# Side-chain replacements in a nanobody directed at an actinomycete cupin

A tryptophan set in a helix is the most distinctive residue of this site on a cupin from Actinomycetes. The site also takes in neighbouring strands and loops, and the binder is a nanobody (VHH). All structures and binding effects described here are computed rather than measured, and may be mistaken.

Target sequence: MTLAGKNLDTPDQKRSFEHGDMNVVTIAGATIVRAVFNPGWCWSTDIKPAAGTASCQVPHTGIVLSGRFAVRMDDGSETEFGPGDGHVISAGHDAWVVGDEPCVLIDIASAPPDAG

Starting nanobody: EVQLVESGGGLVQPGGSLRLSCAASGRISSIYAMAWFRQAPGQEREFVAGILLINGTTLYADSVRGRFTNSRDNSKNTLYLQMNSLRAEDTAVYYCAARGDIFLFGSVKPEKYDYWGQGTLVTVSS

Residues are numbered sequentially along each chain, not by an antibody scheme. Every replacement is made in the binder and compared with the working design, the best so far.

## Round 1: p.Asp101Gly

According to the structural model, p.Asp101Gly greatly decreases binding to the target. Asp101, in CDR3, only grazes target Gln13 and Arg15, yet the variant cannot be placed reliably. Glycine removes a negative charge near the arginine and loosens the backbone, and either change could matter.

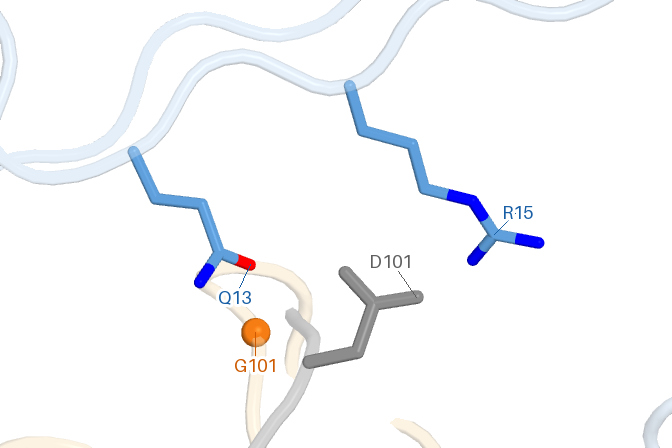
Position 101 with p.Asp101Gly, overlaid on the earlier pose beside Gln13 and Arg15, with the old side chain gray, the new residue orange and the target blue. Throughout, dashed lines are the polar contacts of just the one model drawn; the text goes by what most predictions agree on, which may be fewer bonds.

## Round 2: p.Ile54Val

The p.Ile54Val variant's predicted grip is about as tight as before. In CDR2, valine preserves isoleucine's packing against target Thr31 and Ala109 and its main-chain hydrogen bond with Ala111, and adds one with Ser110. Binder Asn74 meanwhile loses a backbone hydrogen bond to target Asp114, possibly offsetting the gain. Ile54 stays.

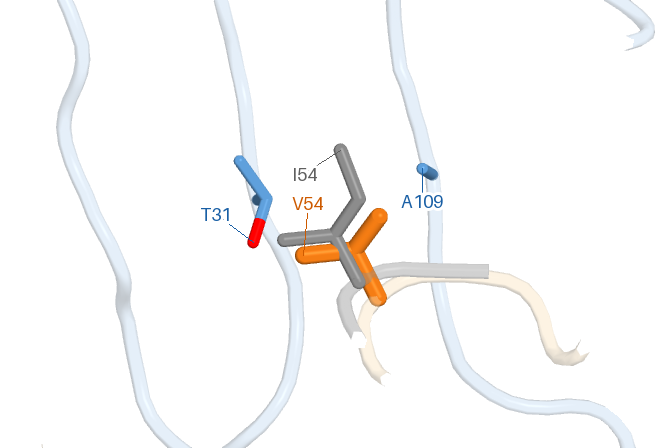
The p.Ile54Val replacement beside target Thr31 and Ala109.

## Round 3: p.Phe105Arg

Note: p.Phe105Arg is expected to weaken the complex severely. Phe105, in CDR3, rests against target Trp41, Trp43, Ile47, Cys56 and His60, whereas the variant has no dependable binding mode. This largely nonpolar pocket probably offers little compensation for burying a charge.

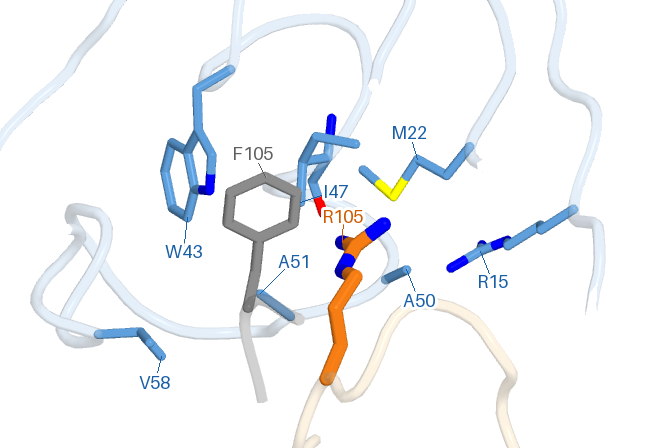
The p.Phe105Arg variant overlaid on the earlier pose, near target Met22, Trp43, Ile47 and Val58.

## Round 4: p.Leu52Ile, p.Asp101Arg and p.Phe105Gln

Carrying p.Leu52Ile, p.Asp101Arg and p.Phe105Gln, the binder is predicted to attach far less firmly. No trustworthy pose emerges. The replacements reshape a CDR2 contact with target Val58, reverse the charge near Arg15 and put a polar amide where the pocket held a ring. Their separate effects cannot be resolved.

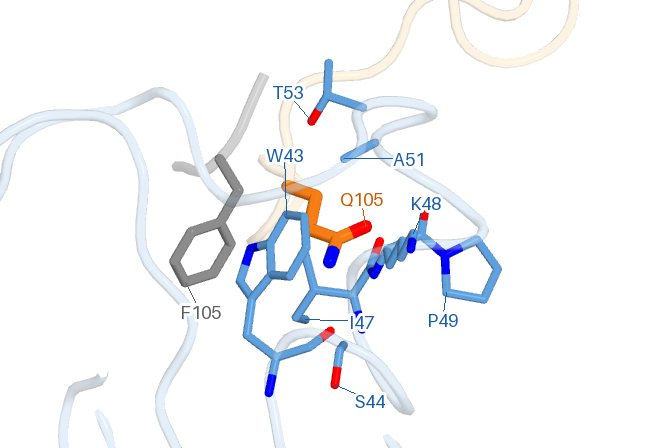
The p.Phe105Gln replacement overlaid on the earlier pose, near target Trp43, Ile47 and Ala51.

## Round 5: p.Ser107Ile

Computed binding strength for p.Ser107Ile seems far lower than for the working design. Ser107, in CDR3, hydrogen-bonds to the backbone of target Ala50 and lies against Ala51; with isoleucine, the pose becomes uncertain. A small hydroxyl-bearing side chain probably suits this close approach to the helix.

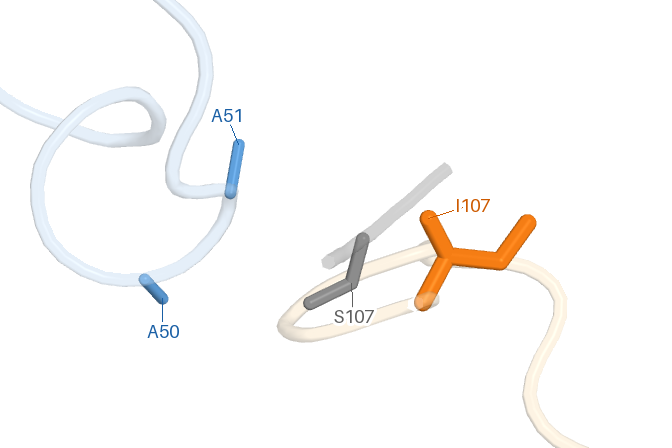
The p.Ser107Ile replacement beside target Ala50 and Ala51.

## Round 6: p.Ile54Arg

In the model, p.Ile54Arg sharply decreases binding. The isoleucine's fit against target Thr31 and Ala109 gives way to no reliable arrangement. Since valine is tolerated, arginine's length or charge is the likely difficulty.

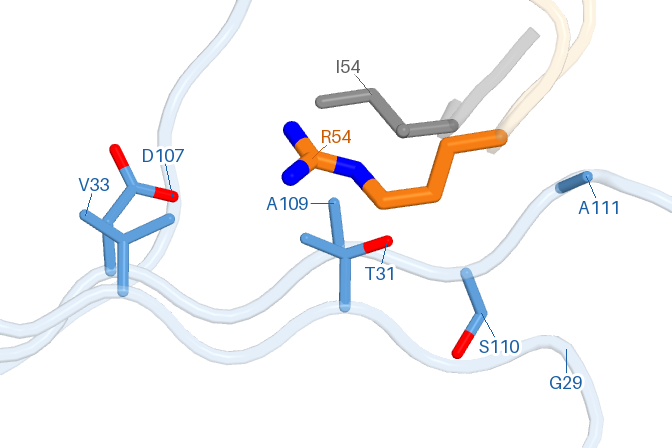
The p.Ile54Arg variant overlaid on the earlier pose, near target Thr31, Asp107, Ala109 and Ala111.

## Round 7: p.Lys109Asn

The p.Lys109Asn variant's modelled grip is much looser than before. Lys109, in CDR3, hydrogen-bonds to the backbone of target Pro49 and touches Gly52. Asparagine may be too short to do likewise, although the variant's uncertain placement leaves the cause open.

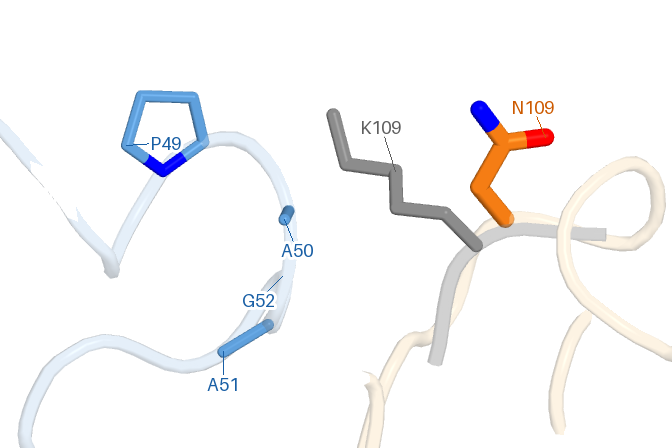
The p.Lys109Asn replacement beside target Pro49, Ala50, Ala51 and Gly52.

## Round 8: p.Asp101Ser

The p.Asp101Ser replacement is expected to weaken the complex greatly. Again no credible pose forms. Serine fails without glycine's unusual flexibility, which points toward the lost negative charge near target Arg15. The starting nanobody remains the working design.

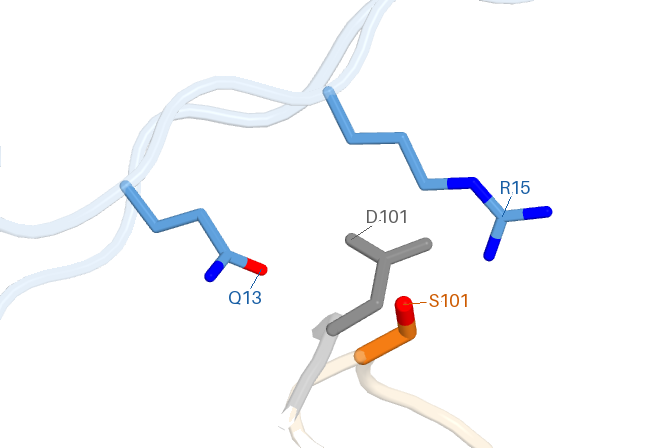
The p.Asp101Ser variant overlaid on the earlier pose, beside target Gln13 and Arg15.

## Round 9: p.Gly100Val, p.Ile102Tyr and p.Phe103Leu

With p.Gly100Val, p.Ile102Tyr and p.Phe103Leu in CDR3, the binder is predicted to attach more firmly. Val100 makes a backbone hydrogen bond to target Gln13, which glycine merely skimmed. Tyr102 keeps isoleucine's backbone bond to Gln13 and contact with Val24, gives up Arg15, and spreads across Met22, Thr31 and Val33. Leu103 lacks the former phenylalanine's contacts with Ile47 and Ala50.

Nearby, binder Leu104 trades target Val33 for His60, and Phe105 trades Trp43 and Cys56 for Ala50 and Ala51. A broad ring plausibly suits the mostly nonpolar strand surface, but no single replacement can be credited. All three are carried forward.

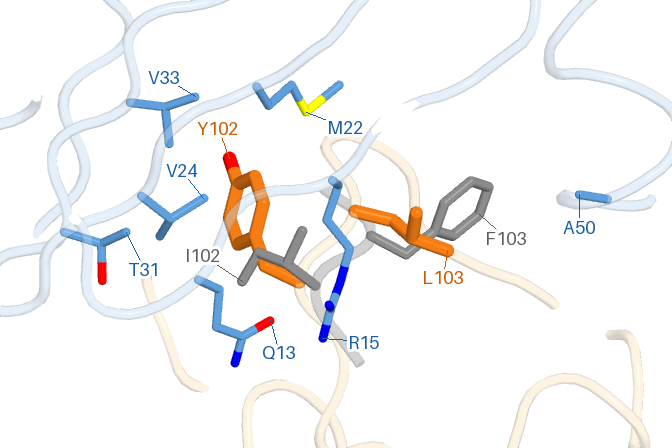
The p.Ile102Tyr and p.Phe103Leu replacements with target Gln13, Arg15, Met22, Val24, Thr31, Val33 and Ala50.

## Round 10: p.Asn55Tyr, p.Asp101Glu and p.Tyr102Phe

Predicted binding strength with p.Asn55Tyr, p.Asp101Glu and p.Tyr102Phe seems roughly level with the working design. In CDR2, Tyr55 turns asparagine's glancing contacts into packing against target Val58, Pro59 and Ala109, and hydrogen-bonds to Asp107. Glu101 retains the salt bridge that Asp101 now makes with Arg15. Phe102 covers the same patch as tyrosine and adds a backbone bond to Arg15. Preserving the acid and the ring may explain the tolerance, though opposing effects could cancel. None is retained.

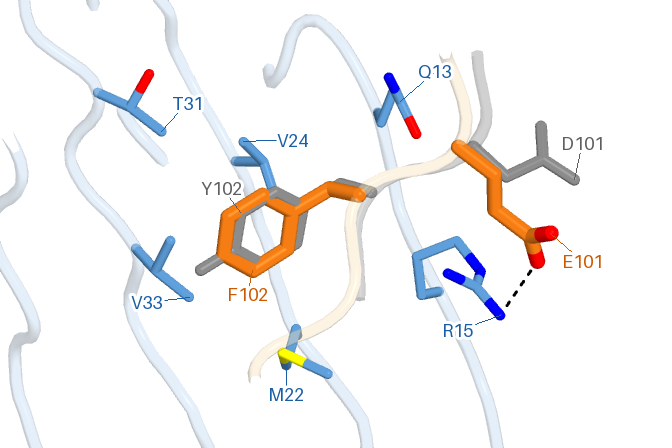
The p.Tyr102Phe and p.Asp101Glu replacements with target Gln13, Arg15, Met22, Val24, Thr31 and Val33.

## Round 11: p.Leu52Glu

According to the model, p.Leu52Glu increases binding. Leucine leans on target Val58, while glutamate has no stable partner, so local contacts do not explain the gain. The effect may be indirect: binder Phe105 leaves target Ala50 and Ala51 and settles against Phe37, Trp41 and Trp43. Glu52 joins the working design.

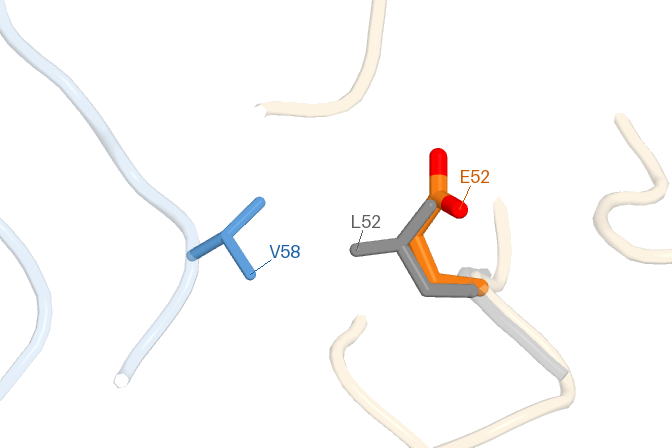
The p.Leu52Glu replacement beside target Val58.

## Round 12: p.Asn55Gly, p.Tyr102Ile and p.Leu103Pro

With p.Asn55Gly, p.Tyr102Ile and p.Leu103Pro, the predicted grip is far looser than before. Ile102 loses tyrosine's hold on the target strands, while Gly55 and Pro103, like their predecessors, make only slight contact. Binder Ile54 also loses target Thr31 and its bond with Ala111, and Phe105 exchanges Cys56 for Phe17. The interface appears to shift as a whole, and no one replacement can be blamed.

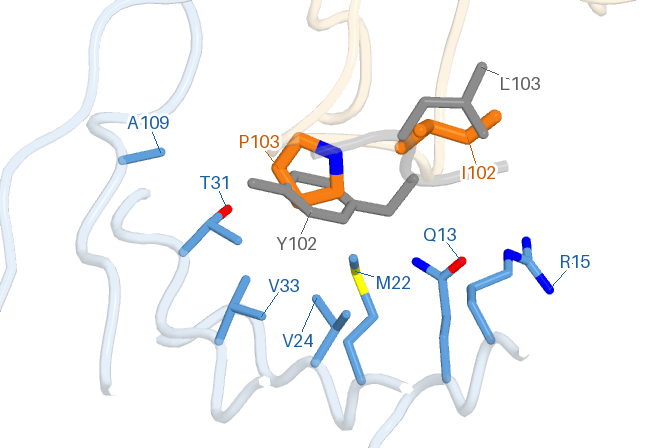
The p.Tyr102Ile and p.Leu103Pro replacements near target Gln13, Arg15, Met22, Val24, Thr31 and Val33.

## Round 13: p.Ile54Val

On the current background, p.Ile54Val is expected to strengthen the complex. As in round 2, valine keeps the contacts with target Thr31, Ala109 and Ala111 and adds a main-chain bond with Ser110. This time nothing is lost elsewhere, which may let the closer backbone pairing count. Val54 is carried forward.

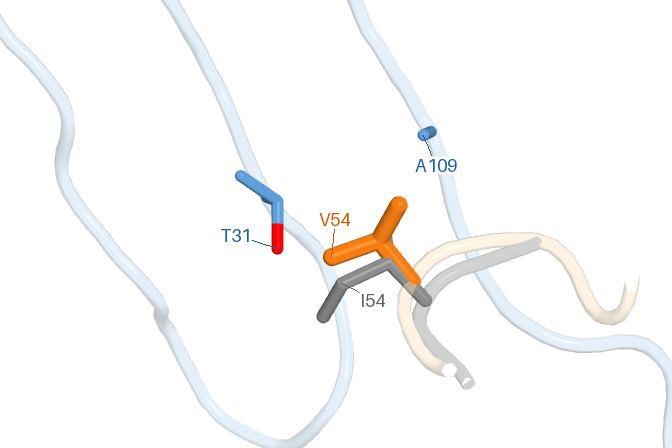
The p.Ile54Val replacement beside target Thr31 and Ala109.

## Round 14: p.Leu104Tyr

Carrying p.Leu104Tyr, the binder is modelled to attach much less firmly. Leu104, in CDR3, fits against target Met22, His60 and Asp107, but tyrosine lies on Ala50 instead. Binder Leu103 moves onto Arg15, Phe17 and Met22, and Phe105 loses Phe37, Trp41 and Trp43. The larger ring probably cannot occupy leucine's space and displaces the loop.

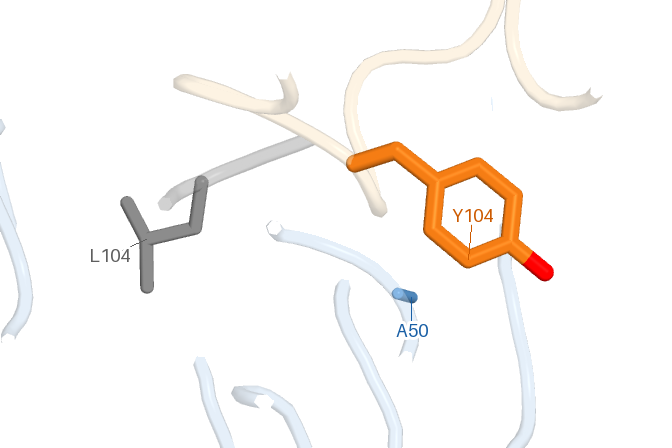
The p.Leu104Tyr replacement beside target Ala50, with the old binder overlaid on the new pose.

## Round 15: p.Phe105Met

Computed binding strength for p.Phe105Met seems lower than for the working design. Methionine still touches target Trp43, Ile47 and Cys56 but misses Phe37, Trp41 and His60. Taken with the arginine result, this suggests that a nonpolar chain is a partial substitute and a ring fills the pocket better.

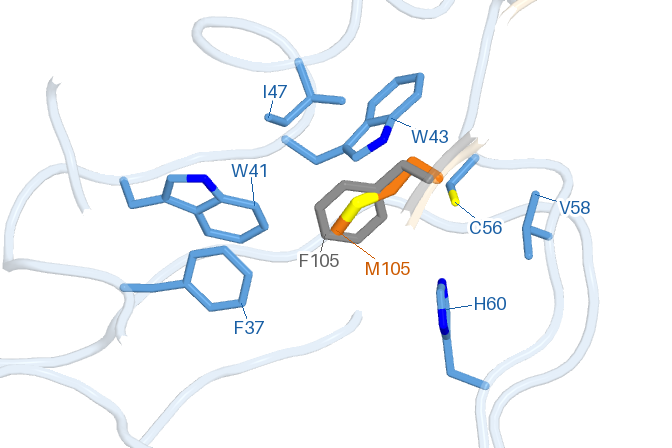
The p.Phe105Met replacement among target Phe37, Trp41, Trp43, Ile47, Cys56 and His60.

## Round 16: p.Tyr32Phe

The model indicates that p.Tyr32Phe leaves binding essentially unaffected. In CDR1, phenylalanine gives up tyrosine's hydrogen bond to target Thr26 and only brushes Gln13, Thr26 and Thr31. That bond apparently contributes little. Tyr32 stays.

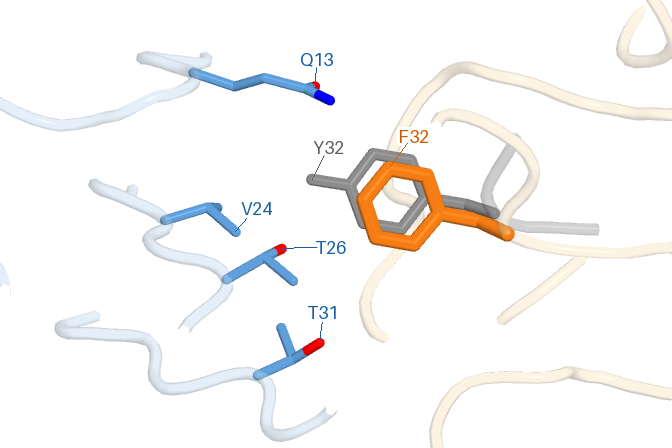
The p.Tyr32Phe replacement near target Gln13, Val24, Thr26 and Thr31.

## Round 17: p.Ser107Tyr

The p.Ser107Tyr variant's predicted grip is looser than before. Tyrosine lies against target Ile47, Ala50 and Ala51 but forfeits serine's hydrogen bond to the Ala50 backbone. Binder Tyr102 also loses target Met22, and Lys112 loses Ala50. As with isoleucine, bulk seems a poor exchange for a small, well-placed hydroxyl.

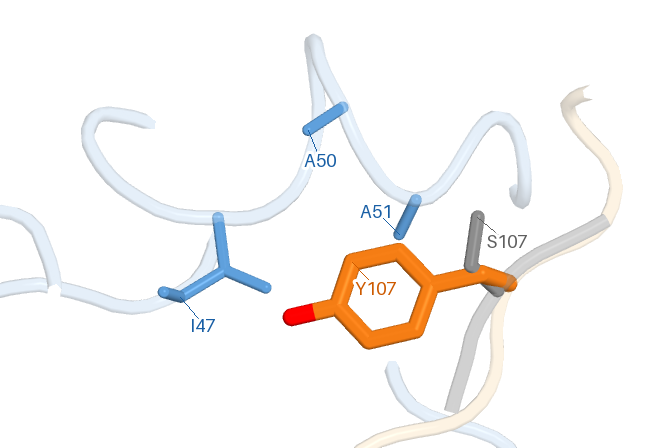
The p.Ser107Tyr replacement beside target Ile47, Ala50 and Ala51.

## The final design

The best design is that of round 13, carrying p.Leu52Glu, p.Ile54Val, p.Gly100Val, p.Ile102Tyr and p.Phe103Leu. It is predicted to bind far better than the starting nanobody, with a confidently modelled interface.

Final nanobody: EVQLVESGGGLVQPGGSLRLSCAASGRISSIYAMAWFRQAPGQEREFVAGIELVNGTTLYADSVRGRFTNSRDNSKNTLYLQMNSLRAEDTAVYYCAARVDYLLFGSVKPEKYDYWGQGTLVTVSS

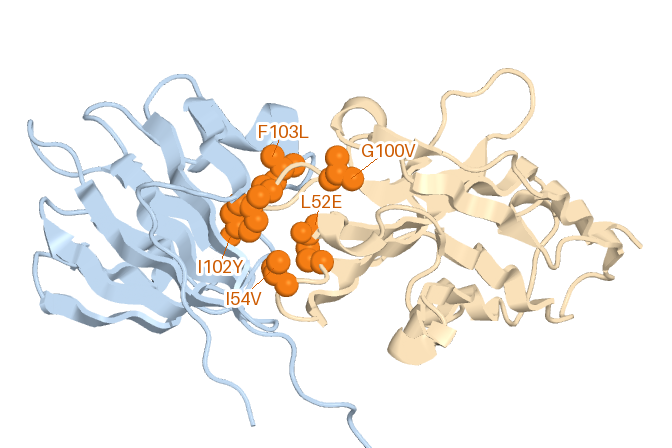
The final complex, with the target pale blue, the binder pale orange and side chains that differ from the start as orange spheres.

## What the target asks of a binder

The predictions favor an interface carried by CDR3. Binder position 105 does best with phenylalanine, in the pocket lined by target Phe37, Trp41 and Trp43, with leucine at 104 beside it. Position 101 prefers an acid near target Arg15. A ring at 102 appears to suit the Met22, Val24 and Val33 surface, although it is tested only alongside other replacements.

Along the target helix, the predictions favor serine at binder position 107 and lysine over asparagine at 109. In CDR2, they favor a compact branched residue at 54, with its backbone paired to target Ser110 and Ala111, and glutamate over leucine at 52, perhaps indirectly. The hydroxyl of binder Tyr32 looks dispensable.

The changes the predictions disfavor are arginine at 54 or 105, loss of the acid at 101, added bulk at 104 or 107, and giving up the ring at 105.